Scientist: The target is a PAS domain-containing sensor histidine kinase from Methylococcaceae, possibly just one domain of it.

Its sequence is: MKMESQEGIWVTDTDWVIFKVNQAFTHITGFSTAEALGQTPNLLRSERHDQGFYAALWHNVNTTGAWQGEIWNRRKNGEDYPAWTSITAVYGDDGAVIYYVGMQSDISQQKTAAAPIEQGLS

The starting design, a 67-residue minibinder, is: MFFFFFFSFDSIESQQIQAMYLFVLVFLEELEEMKKNGDPDYEKELKKFKKFFKILSKQFKKIVKKQ

This is the structural model for those sequences.
């Protein structure tokens, strides 16, 4: 059992361009800091969600300042993984957004551990 | 170090406090790495952090007082 549980964090400017990530982000996603900087969070997009899913997500962030939920991401090595994700706007003194912050927990191990034990279904 | 996720967005204020905390954590991690490596942009980045930390501190005080 791993004693370490780390949240991957990215920070973007108002154009959604990543300018900071933490070390846990690089471990979870497989992208180095240098590879992630200058990209958008779409770097992690998998084919498991349609455009409507992402449109609803952006709408919530733009209207309420936040969104949370499960997103299926794709690591650099091509593996899809589920992440519990929080995306939040950070506001400056004048009430305008200055940054967006994303936090993700890789929940692939939790799903494996919590999955029903099904033998011989196929 | 244990990290508890809790994503109960009971209010915009809760979401803002969590985002401020995460923002600070990411900046501090990068600043420590830059300092250790002698990164020539360290002082520039530290200046940016101090400016944003001042803004976040004002927002935090406003949130707490509004309660």
């Amino acid at each position: 059992m791993k004693m370490e549980s780390q949240e991957g964090i990215w920070v973007t400017d108002t154009d959604w361009v990543i300018f900071k990530v933490n070390q846990a982000f690089t471990h979870i996603t497989g992208f180095s800091t240098a590879e992630a900087l200058g990209q958008t969070p779409n770097l992690l997009r998998s084919e498991r969600h349609d455009q409507g899913f992402y449109a609803a997500l952006w709408h919530n962030v733009n209207t309420t300042g936040a969104w949370q939920g499960e997103i299926w991401n794709r690591r650099k090595n091509g593996e899809d993984y589920p992440a519990w994700t929080s995306i939040t706007a950070v506001y400056g003194d004048d009430g305008a957004v200055i940054y967006y912050v994303g936090m993700q927990s890789d929940i692939s191990q939790q799903k494996t551990a919590a999955a029903p034990i099904e033998q011989g279904l196929s | 170090m244990f990290f508890f996720f809790f994503f109960s967005f009971d209010s915009i204020e809760s979401q803002q406090i969590q985002a401020m905390y995460l923002f600070v954590l990411v900046f501090l991690e990068e600043l420590e790495e830059m300092k250790k490596n002698g990164d020539p942009d360290y002082e520039k980045e530290l200046k940016k952090f101090k400016k944003f930390f001042k803004i976040l501190s004002k927002q935090f005080k406003k949130i707490v007082k509004k309660q």

Where does it sit?

Colleague: Mainly across the target's beta strands. The binder's first helix covers the target's nonpolar I9, V11, V101 and M103, its second helix reaches target Y99, and salt bridges form with target K20 and D93. All structures and outcomes here are computed predictions, untested by experiment.

Scientist: True or false: Q15M+K58R would cost the binder some binding.

Colleague: False; it gains predicted binding and becomes the baseline, the design we build on. In the first helix, Q15 rests against target A66, while methionine also reaches Q68 and S86. Position 58 keeps its salt bridge to target D93, and binder F9 gains a backbone hydrogen bond to target Q68. Methionine's broader packing may help, but neither swap is isolated.

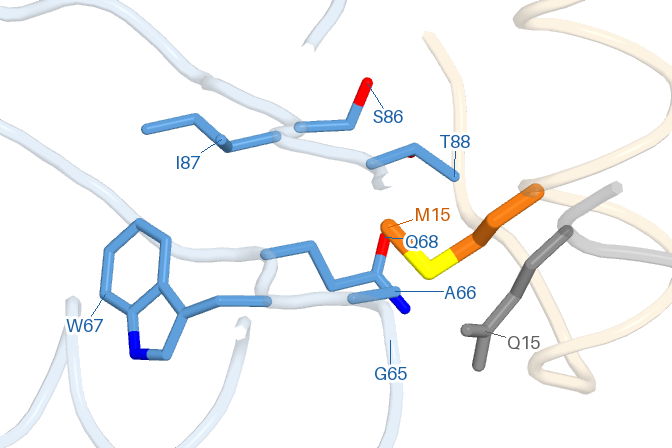
Q15M near target A66, Q68 and S86, with the old side chain gray, the new one orange and target residues blue. Throughout, dashed lines are the polar contacts of just the one model drawn; the description keeps to bonds found in a majority of the models.

Scientist: Does F23G reduce affinity?

Colleague: Yes, predicted affinity falls. The first-helix phenylalanine lies against target V11 and Y99, whereas glycine only grazes Y99. New contacts from binder Q16 and F27 apparently cannot make up for the missing nonpolar side chain.

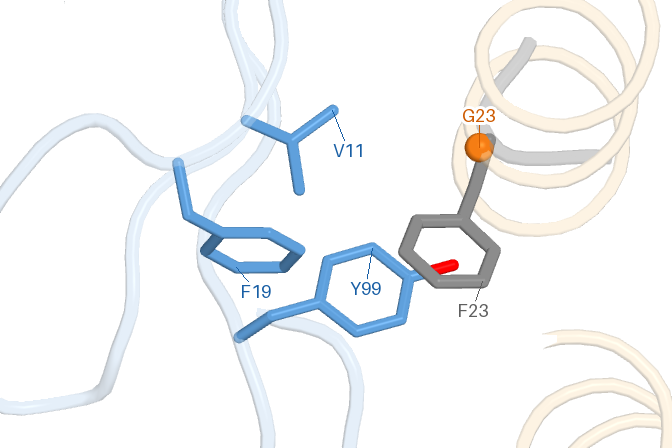
F23G beside target V11, F19 and Y99.

Scientist: Is F7Y+A19V+V26N an improvement or a regression?

Colleague: A predicted regression, and the binder can no longer be placed reliably. In the baseline, loop residue F7 lies around target W84, A19 meets target T88 and V101, and V26 meets target I9 and K20. Crowding at 19 or a polar amide at 26 could be responsible, but the three swaps cannot be separated.

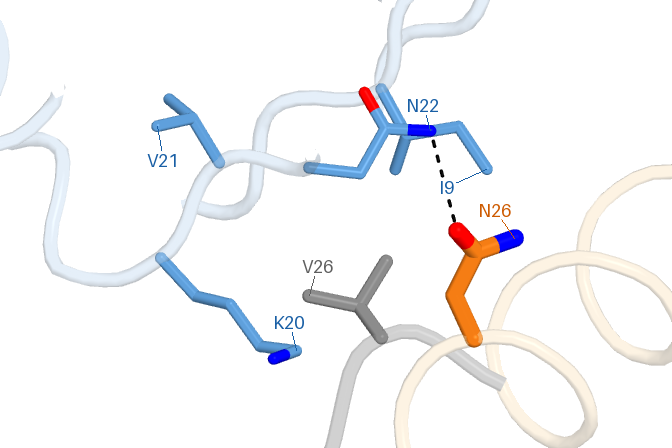
V26N with target I9, K20, V21 and N22.

Scientist: True or false: F3L+R58H would cost some binding.

Colleague: False; modelled binding is retained, and the baseline stays. Loop position 3 has no lasting contact either way. Histidine rests against target D93 without arginine's salt bridge, and binder I12 picks up target T64. That bridge therefore looks dispensable here.

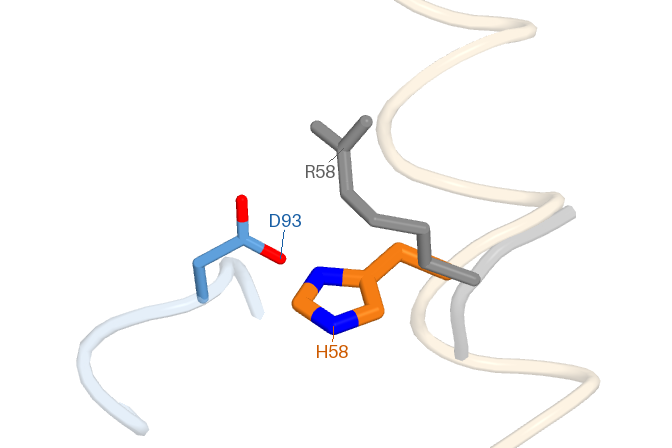
R58H next to target D93.

Scientist: Does F23Q reduce affinity?

Colleague: Yes, it is predicted to, and no dependable bound arrangement emerges. Glutamine offers a polar amide where the ring meets target V11 and Y99, which suggests that this spot needs nonpolar surface.

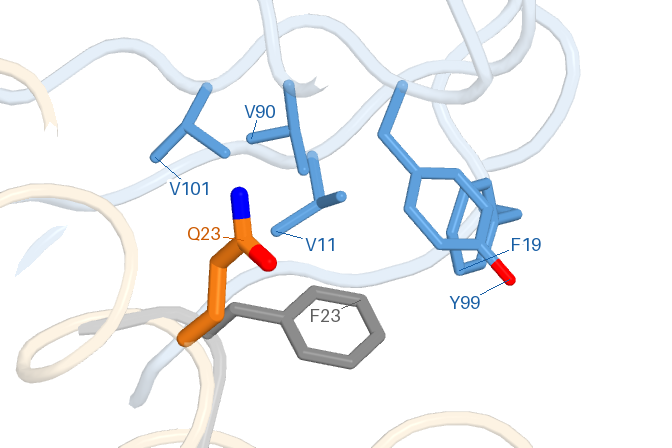
F23Q among target V11, F19, V90, Y99 and V101.

Scientist: For binding, is V26L an improvement or a regression?

Colleague: Neither; it is computed to be on par, so valine stays. Leucine keeps the contacts with target I9 and K20 and adds N22. There seems to be room for a larger aliphatic side chain, but no reward.

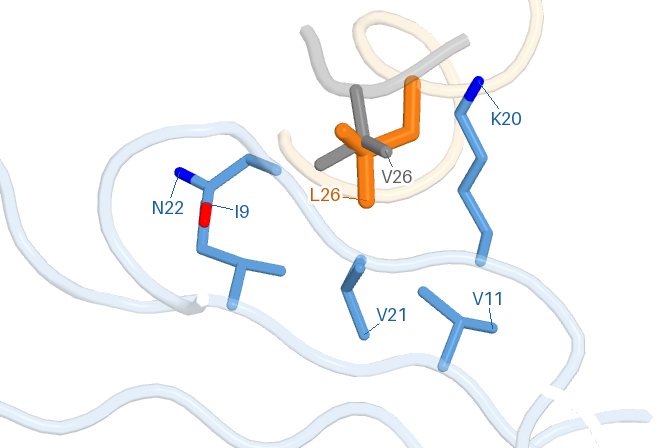
V26L facing target I9, K20 and N22.

Scientist: True or false: F2Y+S8Y+Q18N would weaken binding.

Colleague: False; predicted binding rises, and all three carry forward. In the loop, S8 only brushes target Q68, while tyrosine lays its larger side chain against it. Binder Y2 skims target E118, position 18 still hardly meets target M103, and binder F23 gains target F19. Y8 is a plausible contributor, though the credit belongs to the set.

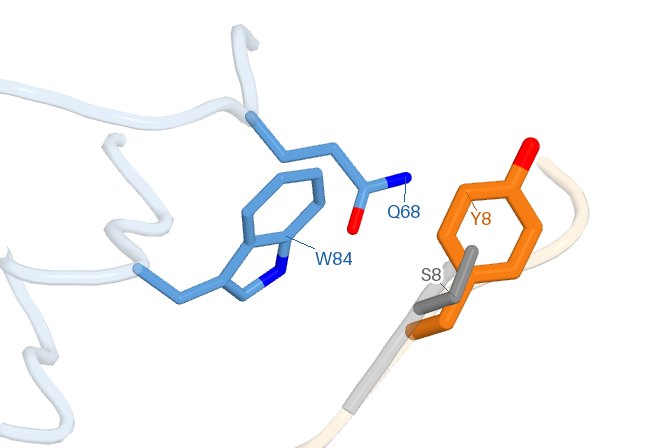
S8Y alongside target Q68 and W84.

Scientist: Does L25Y reduce affinity?

Colleague: No, expected affinity is about the same, and the swap is not kept. This first-helix position exchanges packing with target M3 for packing with I9, apparently an even trade.

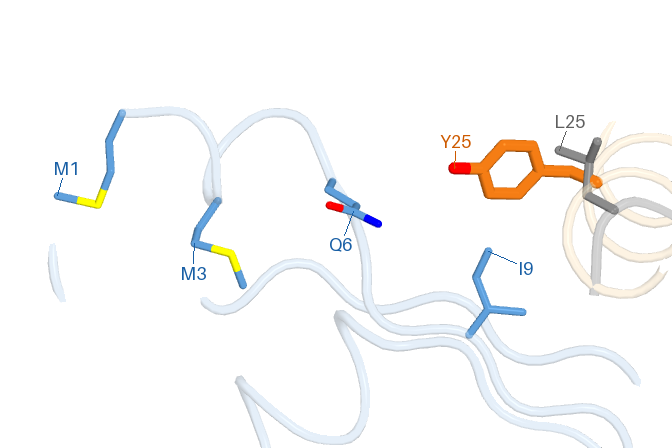
L25Y near target M1, M3, Q6 and I9.

Scientist: Is Y21D+R58Y an improvement or a regression?

Colleague: A regression in predicted binding. Tyrosine at 58 loses the salt bridge and nearly all contact with target D93. Binder F23 also loses target F19, and binder Q59 its packing against target Y91. Since histidine is tolerated at 58, the lost bridge alone seems insufficient. Position 21 makes no stable target contact, but aspartate there might unsettle the first helix.

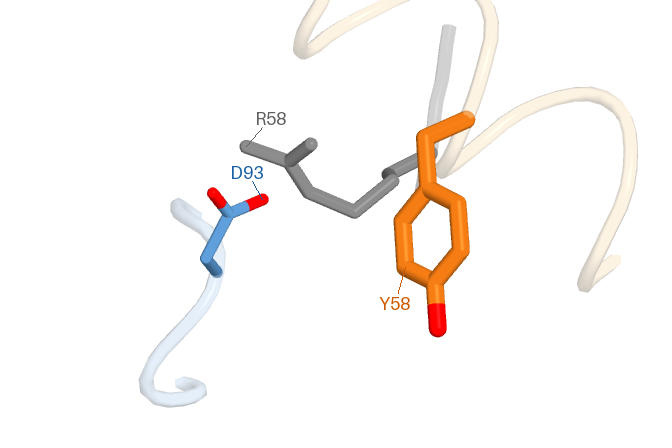
R58Y beside target D93.

Scientist: True or false: F23V would cost some binding.

Colleague: False; it gains modelled binding and becomes the baseline. Valine keeps target V11 and Y99 while giving up F19, and binder F52 gains target I98. Considering glycine and glutamine too, I infer that position 23 needs a nonpolar side chain, and that a compact one may let the helices settle better.

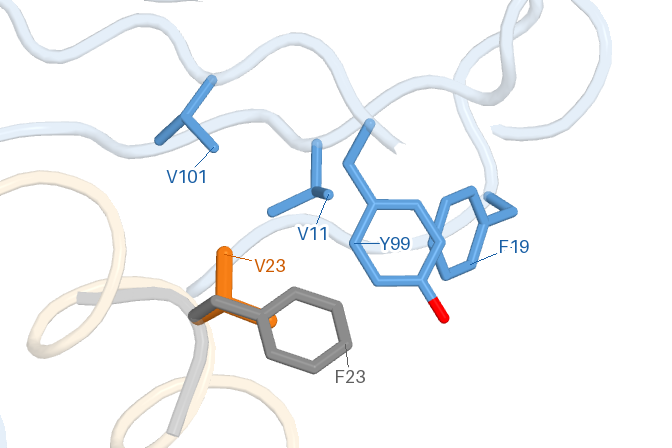
F23V with target V11, F19, Y99 and V101.

Scientist: Does Q16E+L22A+K36E reduce affinity?

Colleague: No, computed affinity holds level, and the baseline stands. All three lie in the first helix. Alanine at 22 keeps target I9 and M103 but loses V101. Position 16 stays marginal near target T88 and Y91, and 36 has no regular partner. Leucine's full bulk appears unnecessary in this combination.

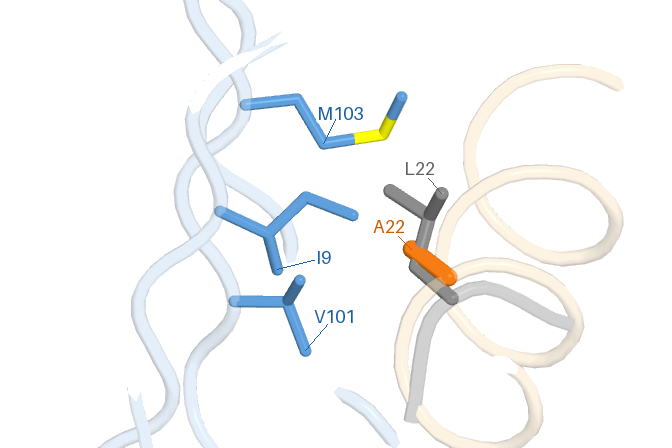
L22A facing target I9, V101 and M103.

Scientist: Is F3V+E30K an improvement or a regression?

Colleague: A predicted regression. Position 3 still holds no contact, but lysine at 30 replaces a salt bridge to target K20 with a like charge. Binder E45 loses its own bridge to K20, F27 loses its packing there, and V23 loses target V11, although binder F7 gains target S105. Repulsion around K20 is the likeliest explanation.

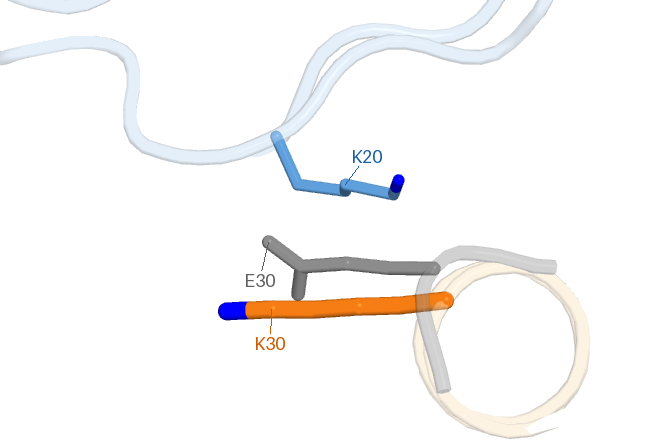
E30K next to target K20.

Scientist: True or false: F7G+F52V would cost some binding.

Colleague: False; predicted binding improves greatly, and this is the new baseline. Glycine gives up the ring's packing with target E7, W84, T85, S86 and M103, keeping the backbone hydrogen bond to W84. In the second helix, valine keeps target Y99 but loses V90 and I98. These shrinking contacts don't explain the gain. Removing bulky rings might relieve strain, but that is conjecture.

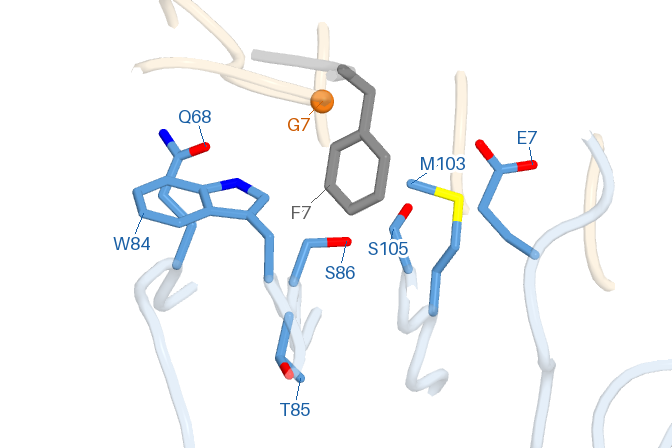
F7G among target E7, W84, T85, S86 and M103.

Scientist: Does F5P+Q59R reduce affinity?

Colleague: No, predicted affinity is much the same, and neither is kept. In the second helix, arginine stays against target Y91 but loses glutamine's hydrogen bonds to target D93 and the G92 backbone. The loop proline gains target W84 and binder I55 gains target G92, perhaps compensating.

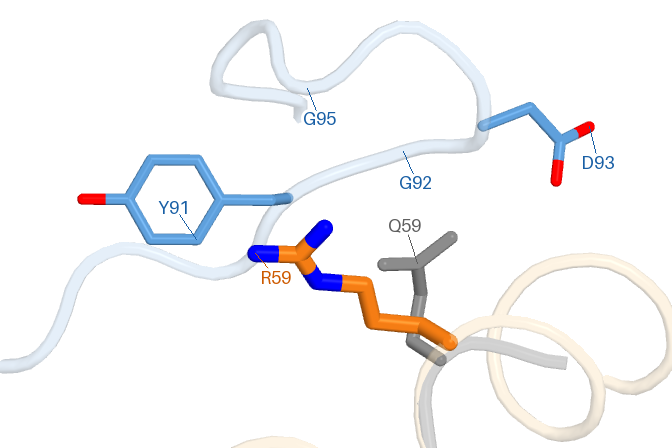
Q59R near target Y91, G92 and D93.

Scientist: Is I12P+Q59R an improvement or a regression?

Colleague: A regression in modelled binding. R59 loses the same hydrogen bonds, position 12 loses its faint contact with target T64 and A66, and binder M15 loses target S86, though binder Q16 and I55 gain contacts. Since Q59R is tolerated alongside F5P, I suspect that proline, which lacks a backbone amide hydrogen, disturbs the first helix.

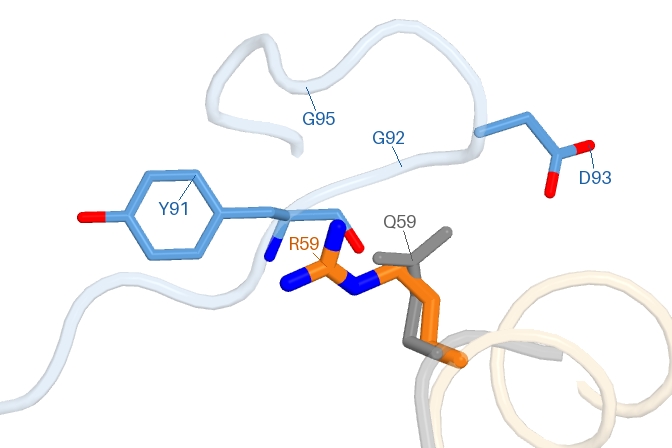
Q59R with target Y91, G92, D93 and G95.

Scientist: True or false: Q16D+E29D would weaken binding.

Colleague: True, and the predicted loss is large. Binder E29 lies against target N22 and hydrogen-bonds to the target's Q23 backbone. Aspartate has the same charge but is one carbon shorter, and holds neither contact. Position 16 remains peripheral. Lost reach at 29 seems likely to matter, though two aspartates may also weaken the helix.

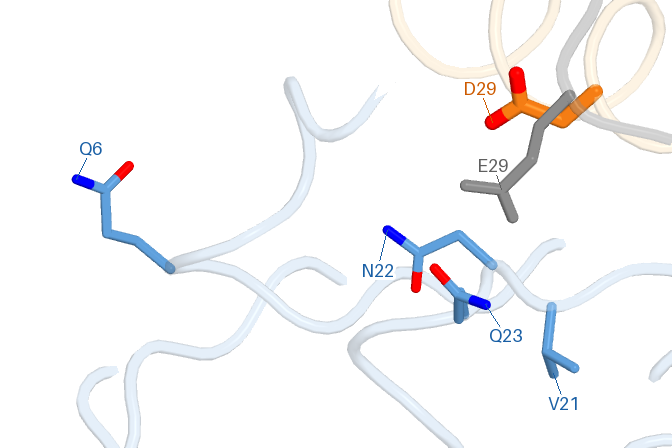
E29D beside target V21, N22 and Q23.

Scientist: Does L22V reduce affinity?

Colleague: Yes, computed affinity drops. Valine still meets target I9, V101 and M103, but elsewhere binder G7 loses its hydrogen bond to target W84, F9 loses target M103, and E29 loses target N22. Alanine is tolerated here in combination, so valine's branching close to the backbone is a likelier problem than its smaller size.

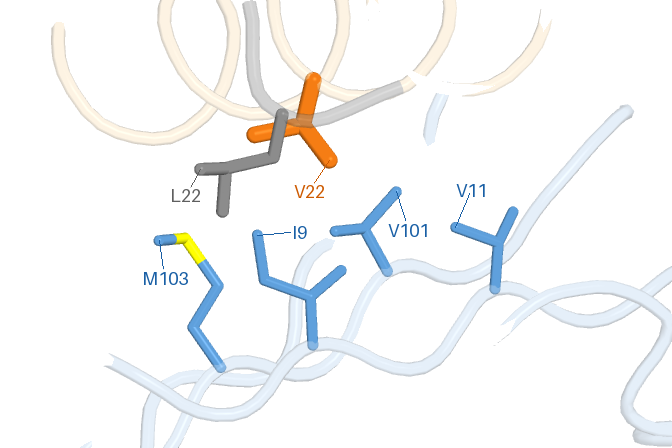
L22V facing target I9, V11, V101 and M103.

Scientist: Is Q16E alone an improvement or a regression?

Colleague: Neither; it is predicted to be on par, and glutamine stays. Both side chains merely skim target T88 and Y91, so the added charge probably has little to act on.

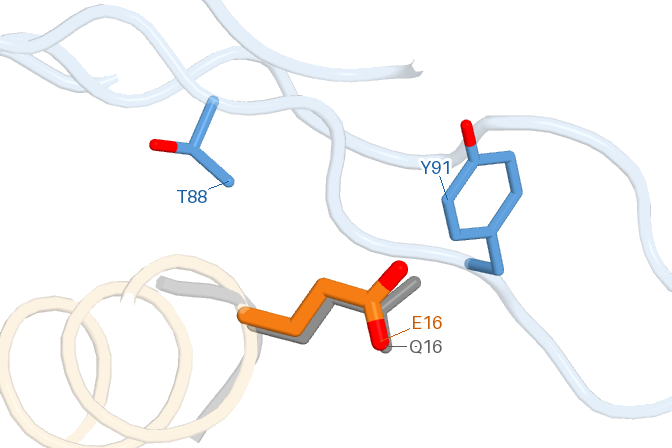
Q16E near target T88 and Y91.

Scientist: True or false: F5P+Q16E+L22A would cost some binding.

Colleague: False; expected binding is retained, with no change of baseline. Proline finds no lasting contact this time, and E16 remains marginal. A22 again keeps target I9 and M103 without V101, while binder M20 gains target V90. This supports alanine being acceptable at 22.

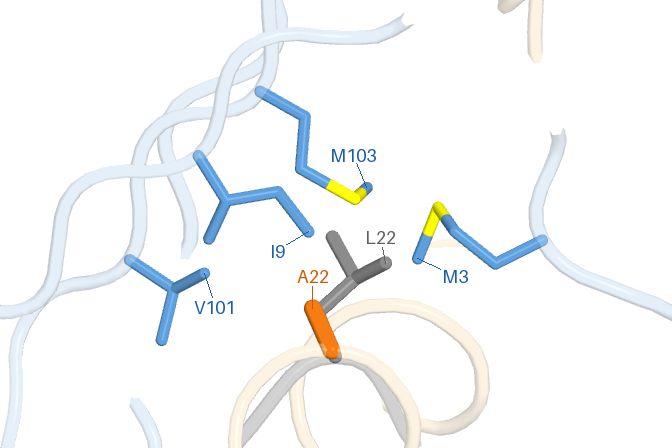
L22A with target M3, I9, V101 and M103.

Scientist: Which design comes out best overall?

Colleague: The one carrying F2Y+F7G+S8Y+Q15M+Q18N+F23V+F52V+K58R. It is predicted to bind far better than the start, with a confidently modelled interface.

Its sequence is: MYFFFFGYFDSIESMQINAMYLVVLVFLEELEEMKKNGDPDYEKELKKFKKVFKILSRQFKKIVKKQ

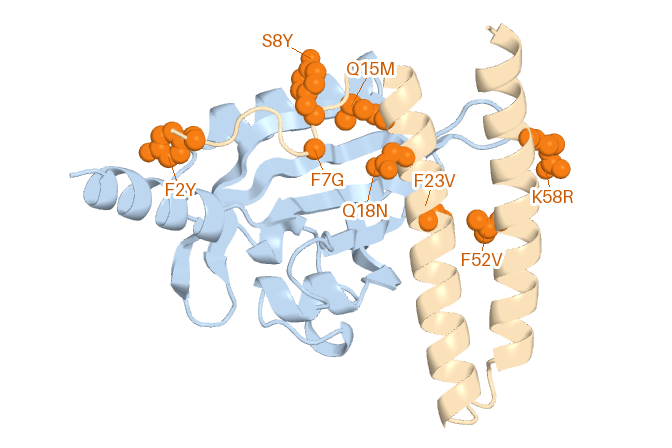
The whole final complex, with the target pale blue, the binder pale orange and side chains that differ from the start as orange spheres.

Scientist: So what does this target want from a binder?

Colleague: The predictions favor a nonpolar helix face across its strands: binder M15 on target A66, Q68 and S86, A19 on target T88 and V101, L22 on target I9, V101 and M103, and V26 on target I9 and K20. Binder V23 and V52 both meet target Y99, though only at 23 does a single swap show valine beating phenylalanine.

Around that core, they favor glutamates at binder 30 and 45 to pair with target K20, and another at 29, long enough to reach the target's Q23 backbone. In the loop, binder G7 and F9 make backbone hydrogen bonds to target W84 and Q68. Binder R58 and Q59 supply polar contacts with target D93, but seem more replaceable.

They disfavor glycine or glutamine at binder 23 and valine at 22. With less certainty, because the swaps come in groups, they also argue against lysine at 30, aspartate at 29 and proline at 12. Extra contact is no guarantee of better predicted binding, so choose each side chain for its shape, reach and charge.